A phenylalanine on one helix of SsgA, a sporulation protein from Streptomyces, is the landmark of this site. Around it lie aliphatic side chains, several acidic residues and a proline-rich loop. The binder was a nanobody, and residues are numbered sequentially along each chain, not by an antibody scheme. All structures and binding effects here were computed, and none was measured.

Target sequence: MSALRRQERQDGAVVRTVERELEFELVQPSRPGAPHPVGVPTRLLYRTDEPGSVRLAFHIESGAPVEWVVERDLLIEGVFRPTGEGEVQVWPSRGDGGRPLVCLALDSPFGRAVLCAPMEPVKAWLERTVILVPPAQDPLPPPTSDDDGDEDGDGDGDGPG

Starting nanobody: QVQLVESGGALVQPGGSLRLSCAASGFTSSSIEMRWYRQAPGKEREWVAGIHLRLDIPSYEDSVKGRFTISRDDARNTVYLQMNSLKPEDTAVYYCAKIDIRRSLQNKYYWGQGTQVTVSS

Modelled complex:
């Protein structure tokens, strides 16, 4: 099964994957007296034909896993500082004894879940993905226009919305 | 505020070497990458090499692997591109770029003005 994802060759290009299996701890919103964490078997997957994304498959219950597609840059930055927009937020944390963790908050129609994993194996897997496929090489990034701290002196005219 | 200044471009013979520098001012902790690009006249700007600032991992386009080496000097806020075994096809204007995460993951690109590398006999 997973061997088919390591070697896909079409049009002279090889599609490779970088996978890691580990256990995330499902951490509910904190309460005094810290609840017992629930271990969630998780598969981390990176594909070279989707170089900006990673896939996280959480096996919370028996049956099909819950899959999330996350931007690779978001996950990498979240290892070092709180990062995220929308439905996915990532931040570094510390567990018992100061053990480094990386945590994700995932907002879905079923609610917000928080999961944490040891930082080292997640970081090591991300490092393998960056070695395999360097960061995106956009030769002409889209024009960012004027949203970078530039103040027009008279922006109040009639922009009420 | 980030400003990038490239230097080190020159005319060299095939097989020669150059070291390019990219000095950044206004360094922030929000930077994720420093990259080198090059552009020959009439062609698209193409990525050459990069270094992931969080993971400290260099990466290279296939045609330069083994000939070019990217490195960093954090004390000087500078990234280098050591270019060895230069070939005429390496002739281009070389640009450094810095990629920052700003606001909710909107990446912002900063570009230097470029330095000319010419490889010819």
């Amino acid at each position: 099964m997973s061997a088919l994802r390591r070697q896909e060759r079409q049009d002279g290009a090889v599609v490779r994957t970088v996978e890691r299996e580990l256990e995330f701890e499902l951490v509910q919103p904190s309460r005094p007296g810290a609840p017992h964490p629930v271990g969630v078997p998780t598969r981390l997957l990176y594909r070279t034909d989707e170089p900006g994304s990673v896939r996280l498959a959480f096996h919370i219950e028996s049956g099909a896993p819950v899959e999330w597609v996350v931007e690779r840059d978001l996950l990498i930055e979240g290892v070092f500082r709180p990062t995220g927009e929308g439905e996915v937020q990532v931040w570094p944390s510390r567990g018992d004894g100061g053990r480094p963790l990386v945590c994700l908050a995932l907002d879905s129609p079923f609610g917000r879940a928080v999961l944490c994993a040891p930082m080292e194996p997640v970081k090591a897997w991300l490092e393998r993905t960056v070695i395999l496929v360097p960061p995106a090489q956009d030769p002409l990034p889209p024009p960012t226009s004027d949203d970078d701290g530039d103040e027009d002196g008279d922006g109040d005219g009639d922009g009420p919305g | 505020q980030v400003q990038l200044v490239e230097s080190g471009g020159a005319l060299v013979q095939p097989g020669g070497s150059l070291r390019l520098s990219c000095a950044a001012s206004g360094f922030t902790s929000s930077s994720i990458e420093m990259r080198w690009y090059r552009q020959a006249p009439g062609k698209e700007r193409e990525w050459v090499a990069g270094i992931h600032l969080r993971l400290d991992i260099p990466s290279y386009e296939d045609s330069v692997k083994g000939r070019f080496t990217i490195s960093r000097d954090d004390a000087r806020n500078t990234v280098y591109l050591q270019m060895n075994s230069l070939k005429p096809e390496d002739t281009a204007v070389y640009y450094c770029a810095k990629i920052d995460i700003r606001r909710s993951l909107q990446n912002k690109y900063y570009w230097g003005q470029g330095t000319q590398v010419t490889v010819s006999s």

In the starting model, R54 in the binder's CDR2 lay against that phenylalanine, target F80, while its neighbours H52, L55 and I57 rested on the target's helices. Binder R35, W47, S59, Y109 and W111 met the target loop between P134 and P141. Each design was compared with its parent, meaning the best sequence up to that point.

The first design combined H52D with R54L, and predicted affinity fell. In the parent, H52 had packed on target V130, and R54 had formed a salt bridge with target E77. The variant could not be placed reliably, but removing a positive charge and adding a negative one near E77 was a plausible cost.

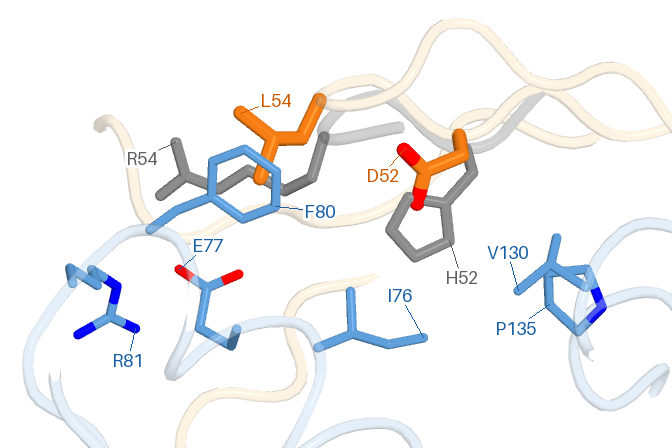
R54L and H52D laid onto the parent's pose near target E77, F80, R81 and V130, with old side chains gray, new ones orange and target residues blue. Dashes in these pictures mark polar contacts in a single prediction; only those that persist from model to model count as bonds in the text.

S59N with I101N left predicted binding about the same. Asparagine at 59 sat on target P134 just as serine had. In CDR3, I101 had only grazed target D73, E77 and R81, and N101 grazed D73 alone. The pose shifted and brought binder H52 onto target P135, but the starting sequence remained the parent.

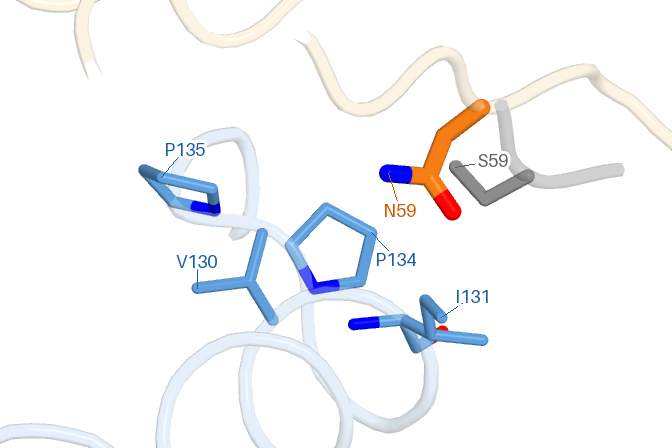
S59N beside target V130, I131, P134 and P135.

Pairing R54V with Y109I was predicted to weaken binding. Valine could not reproduce the arginine's salt bridge to target E77, and isoleucine replaced a CDR3 ring that had rested on target P141. Aromatic rings often pack well against proline, so either loss could have mattered, and there was no dependable pose to inspect.

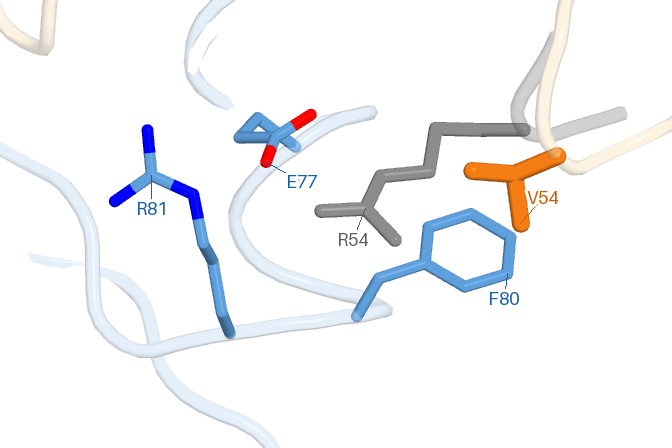
R54V overlaid on the parent's pose, with target E77, F80 and R81.

With I57Y and K108Y, predicted affinity dropped sharply. I57 had fitted against target E127, V130 and I131, whereas K108 in CDR3 had no consistent partner. Crowding of that helix face by a bulky tyrosine seemed the likelier cause, although the variant's placement was uncertain and neither substitution was tested alone.

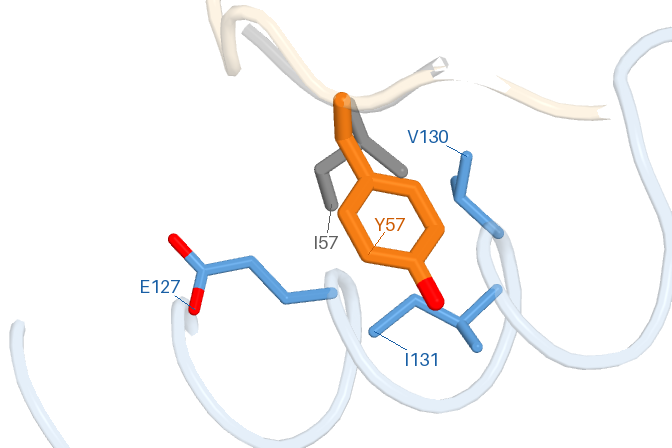
I57Y superimposed on the parent's pose against target E127, V130 and I131.

H52V plus R54I greatly reduced predicted binding. Two polar CDR2 residues, one on target V130 and the other on E77 and F80, became branched hydrocarbons. No trustworthy pose emerged, but the result suggested that hydrophobic character near F80 was not enough to replace the original pair.

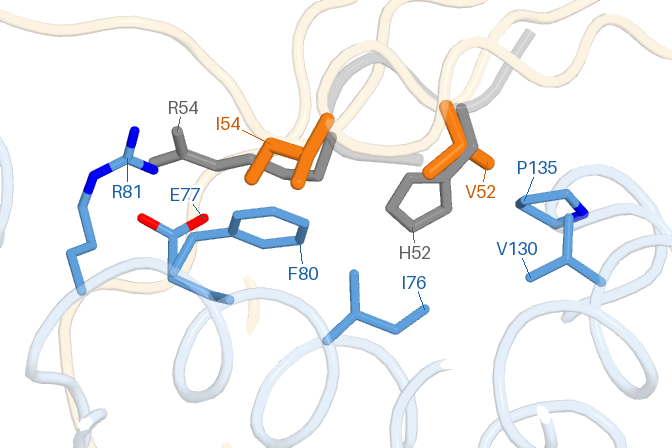
R54I and H52V with target I76, E77, F80 and V130.

The design carrying E33R and R102S had lower predicted affinity. E33 in CDR1 had only brushed target P135, and R102 in CDR3 had held no steady contact. With so little to lose and no reliable model of the variant, the contacts did not explain this result.

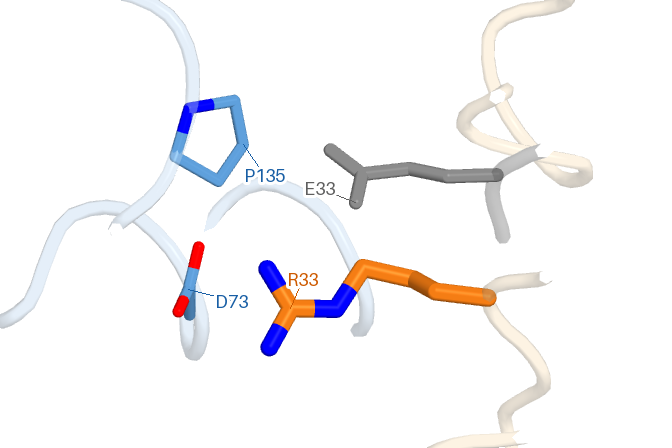
E33R near target D73 and P135.

R54H and L55M together were predicted to weaken binding severely. L55 had nestled among target I76, F80, K123, E127 and V130, where lysine and glutamate can contribute the nonpolar parts of their side chains. Methionine may have filled that space less well, and histidine is shorter than arginine and mostly uncharged, making it a poorer partner for target E77. The new contacts could not be established.

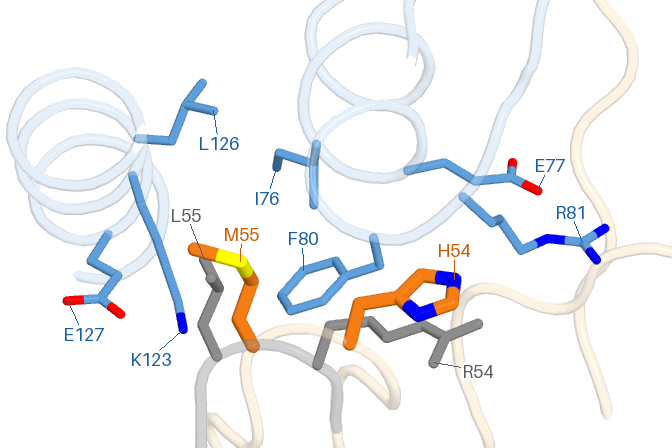
L55M and R54H among target I76, E77, F80, K123 and E127.

L55Y on its own caused a large decrease in predicted affinity. This isolated the leucine, which had packed between the target helix bearing I76 and F80 and the one bearing E127 and V130. The tyrosine variant had no convincing pose. Its long, rigid ring and polar hydroxyl probably did not suit a space that had accommodated a compact aliphatic group.

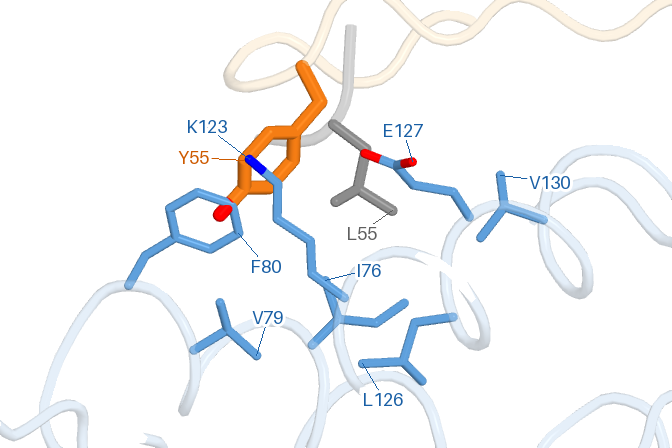
L55Y placed on the parent's pose among target I76, F80, K123, E127 and V130.

When H52N was combined with I101L, predicted binding was reduced. The histidine ring that had covered target V130 gave way to a smaller amide, while position 101, only lightly in touch with target D73, E77 and R81, changed its branching. Lost packing on V130 was a reasonable guess, though the model was too uncertain to show it.

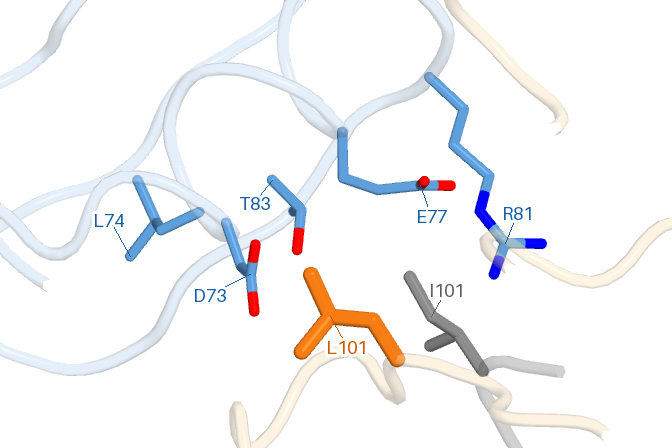
I101L near target D73, L74, E77 and R81.

I101L appeared again with L105H, and predicted affinity rose. L101 now packed on target D73 and E77. Position 105, which had merely skimmed target E85, settled as histidine against E71 and L74, a partly polar, partly nonpolar patch that plausibly suited its ring. As the pose shifted, binder R103 gained a salt bridge to target E85, and binder N107 a hydrogen bond to target D73.

Both substitutions were carried forward. Their shares of the gain could not be separated, but I101L was evidently tolerable, which cast more suspicion on H52N in the preceding design.

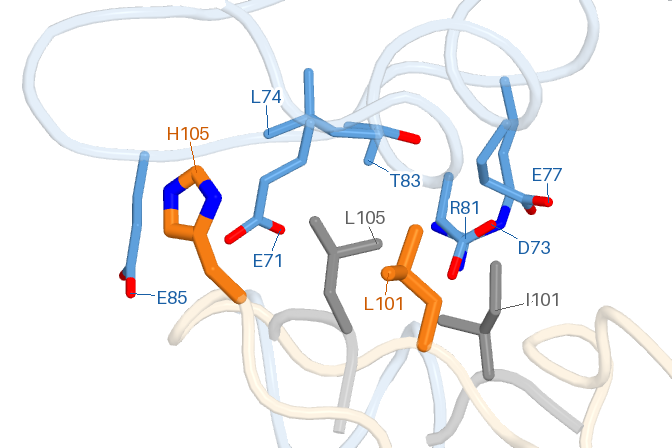
I101L and L105H with target E71, D73, L74, E77 and E85.

On this new parent, S29Q and L101D decreased predicted affinity. Position 29 in CDR1 lost its faint contact with target E77 and R81, and D101 no longer held target D73 and E77, probably because like charges repelled. The binder also shifted, losing the packing of I32 on target D73 and of R103 on target E85, along with a hydrogen bond from R102 to the backbone of target D152.

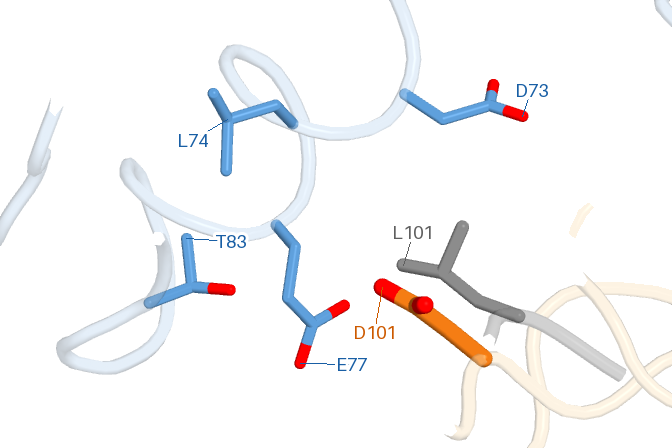
L101D beside target D73, L74, E77 and T83.

I32V with N107R was predicted to strengthen binding greatly. Where N107 had made a hydrogen bond to target D73, R107 formed a salt bridge and also reached target L140. The smaller V32 left D73 and only brushed target E77. In the adjusted pose, binder R102 and K108 lost their contacts with target D152 and D147, respectively. A long cationic side chain facing an acidic surface offered the readiest explanation, although valine may have helped, and both substitutions passed into the parent.

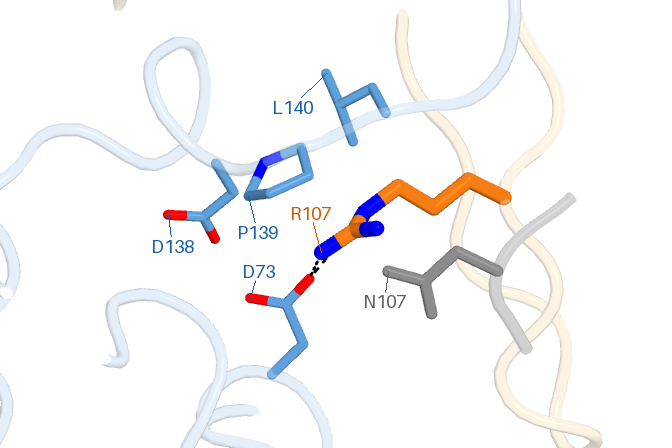
N107R with target D73, D138, P139 and L140.

Predicted affinity fell steeply with R54V and H105T. R54 had still been pairing with target E77 and lying on F80, and H105 had been packing on target L74. Both replacements were short and branched close to the backbone, so they may have fallen short of those partners, but no reliable pose was available to check.

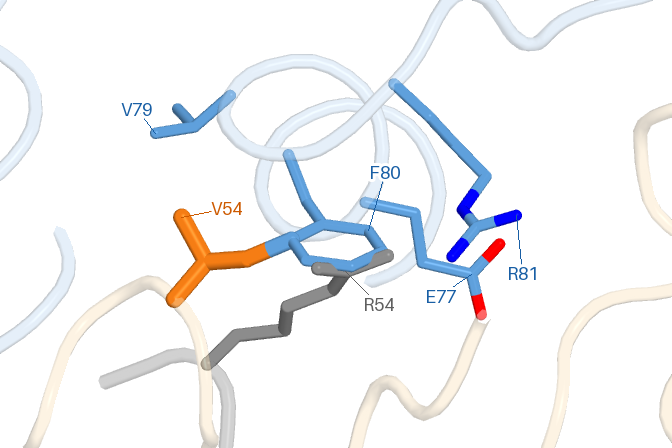
R54V near target E77, V79, F80 and R81.

The single substitution R103K left predicted binding essentially unchanged. Arginine had packed on target E85 and donated a hydrogen bond to the backbone of P82, while sitting close to the positive charge of target R81. Lysine kept only the E85 packing. Losing a hydrogen bond and a repulsion together may have evened out, and the parent kept R103.

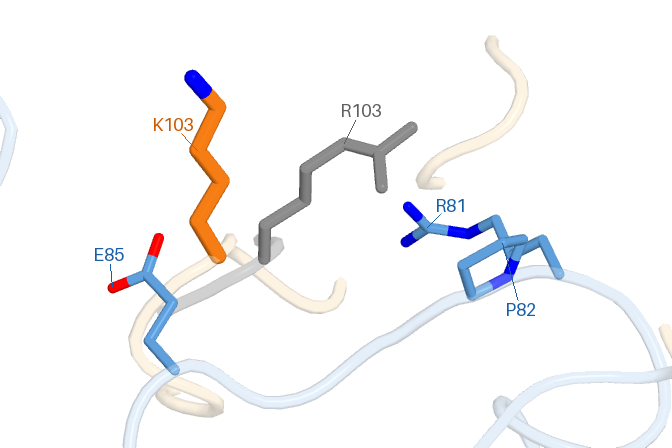
R103K alongside target R81, P82 and E85.

R102T, also made alone, improved predicted binding and was retained. The arginine had no stable target contact in this parent, and threonine came only into glancing contact with target D152 as the pose moved. Those contacts did not account for the gain, though an indirect effect on the shape of CDR3 was possible.

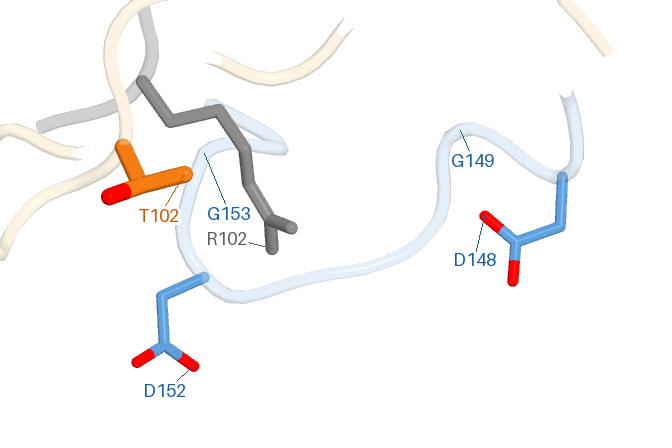
R102T with target D148, G149, D152 and G153.

V32S together with R54W produced a large fall in predicted affinity. Tryptophan spread across target I76, E77, F80 and R81, but the salt bridge to E77 was gone. Serine at 32 lost the valine's light touch on E77, and in the shifted pose binder R107 lost a hydrogen bond to the backbone of target P135. Broader packing apparently did not make up for these losses.

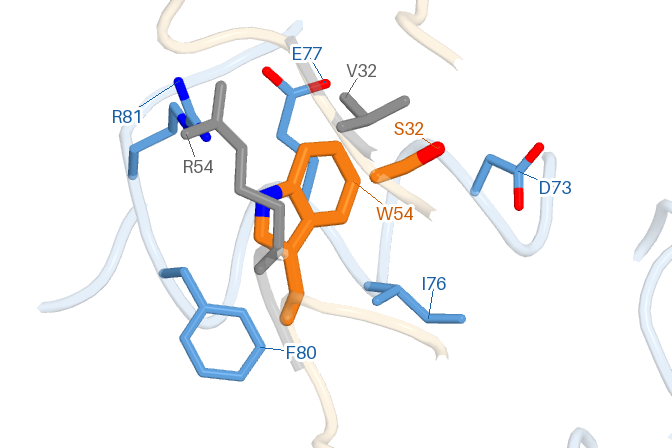
R54W and V32S among target D73, I76, E77, F80 and R81.

R107I sharply reduced predicted binding. In the parent, R107 had formed salt bridges with both target D73 and D138, and had packed on P135 while hydrogen bonding to its backbone. Isoleucine kept no steady contact at all. The binder rearranged and picked up other interactions, including a backbone hydrogen bond from L101 to target R81 and packing of W111 on target L140, without making up the loss. As a lone substitution, this tied the effect directly to position 107.

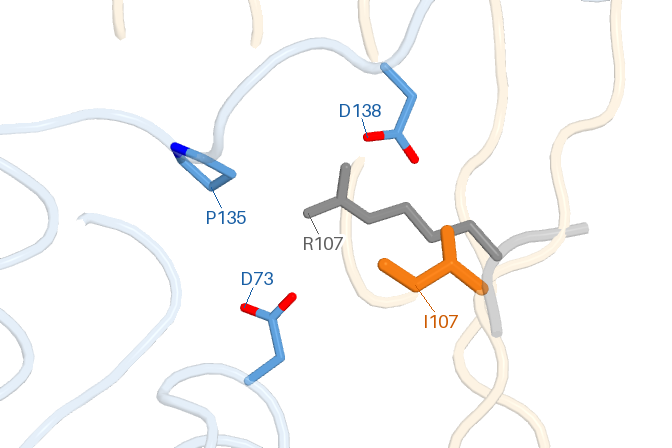
R107I near target D73, P135 and D138.

With L101N and Y109G, predicted affinity decreased. N101 traded the leucine's packing on target D73 and E77 for a backbone hydrogen bond to R81. Y109 had no lasting contact in this parent, and glycine barely reached target L140 and P143. The pose moved, with binder Y37 gaining contacts at target Q137 and P139 while binder W47 left P134 and A136. Lost leucine packing or a more flexible CDR3 could each have contributed.

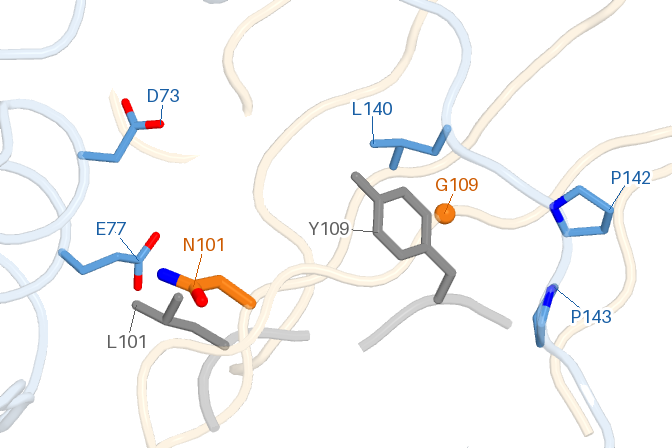
L101N and Y109G with target D73, E77, L140 and P143.

The best design overall was the one made by adding R102T. It carried I32V, I101L, R102T, L105H and N107R, and its predicted binding was far stronger than that of the start, with a confidently modelled interface.

Final nanobody: QVQLVESGGALVQPGGSLRLSCAASGFTSSSVEMRWYRQAPGKEREWVAGIHLRLDIPSYEDSVKGRFTISRDDARNTVYLQMNSLKPEDTAVYYCAKIDLTRSHQRKYYWGQGTQVTVSS

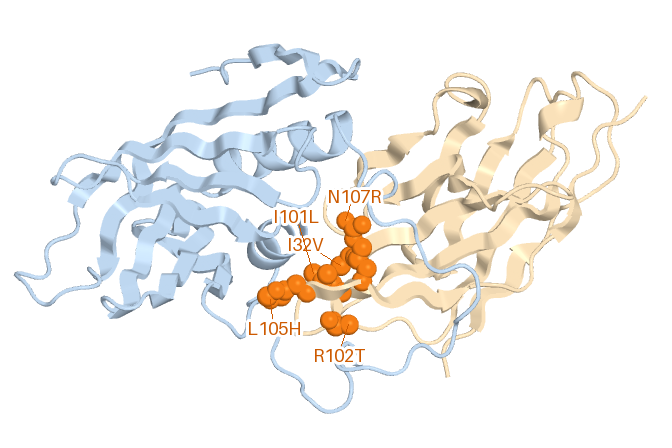
The whole final complex, with the target pale blue, the binder pale orange and the side chains that differ from the start as orange spheres.

For this target, the predictions favored a close CDR2 fit on the helices and a CDR3 that engaged the neighbouring acidic residues. The clearest preferences, each backed by a single substitution, were a compact leucine at binder position 55, between target F80 and V130, and an arginine at 107, linking target D73 to D138. Arginine also appeared to suit position 54, where it paired with target E77 and lay on F80. Every design that replaced it lost predicted affinity, although each carried a second substitution.

Around those positions, the favored binder had aliphatic side chains at 57 and 101, histidine at 52 and 105, and framework W47 against the proline-rich loop. Either arginine or lysine served at 103 beside target E85, and threonine was preferred to arginine at 102. The predictions argued against tyrosine at 55 and isoleucine at 107, and, on the weaker evidence of paired substitutions, against a bulky ring at 57, an acid at 101 or giving up the positive charge at 54.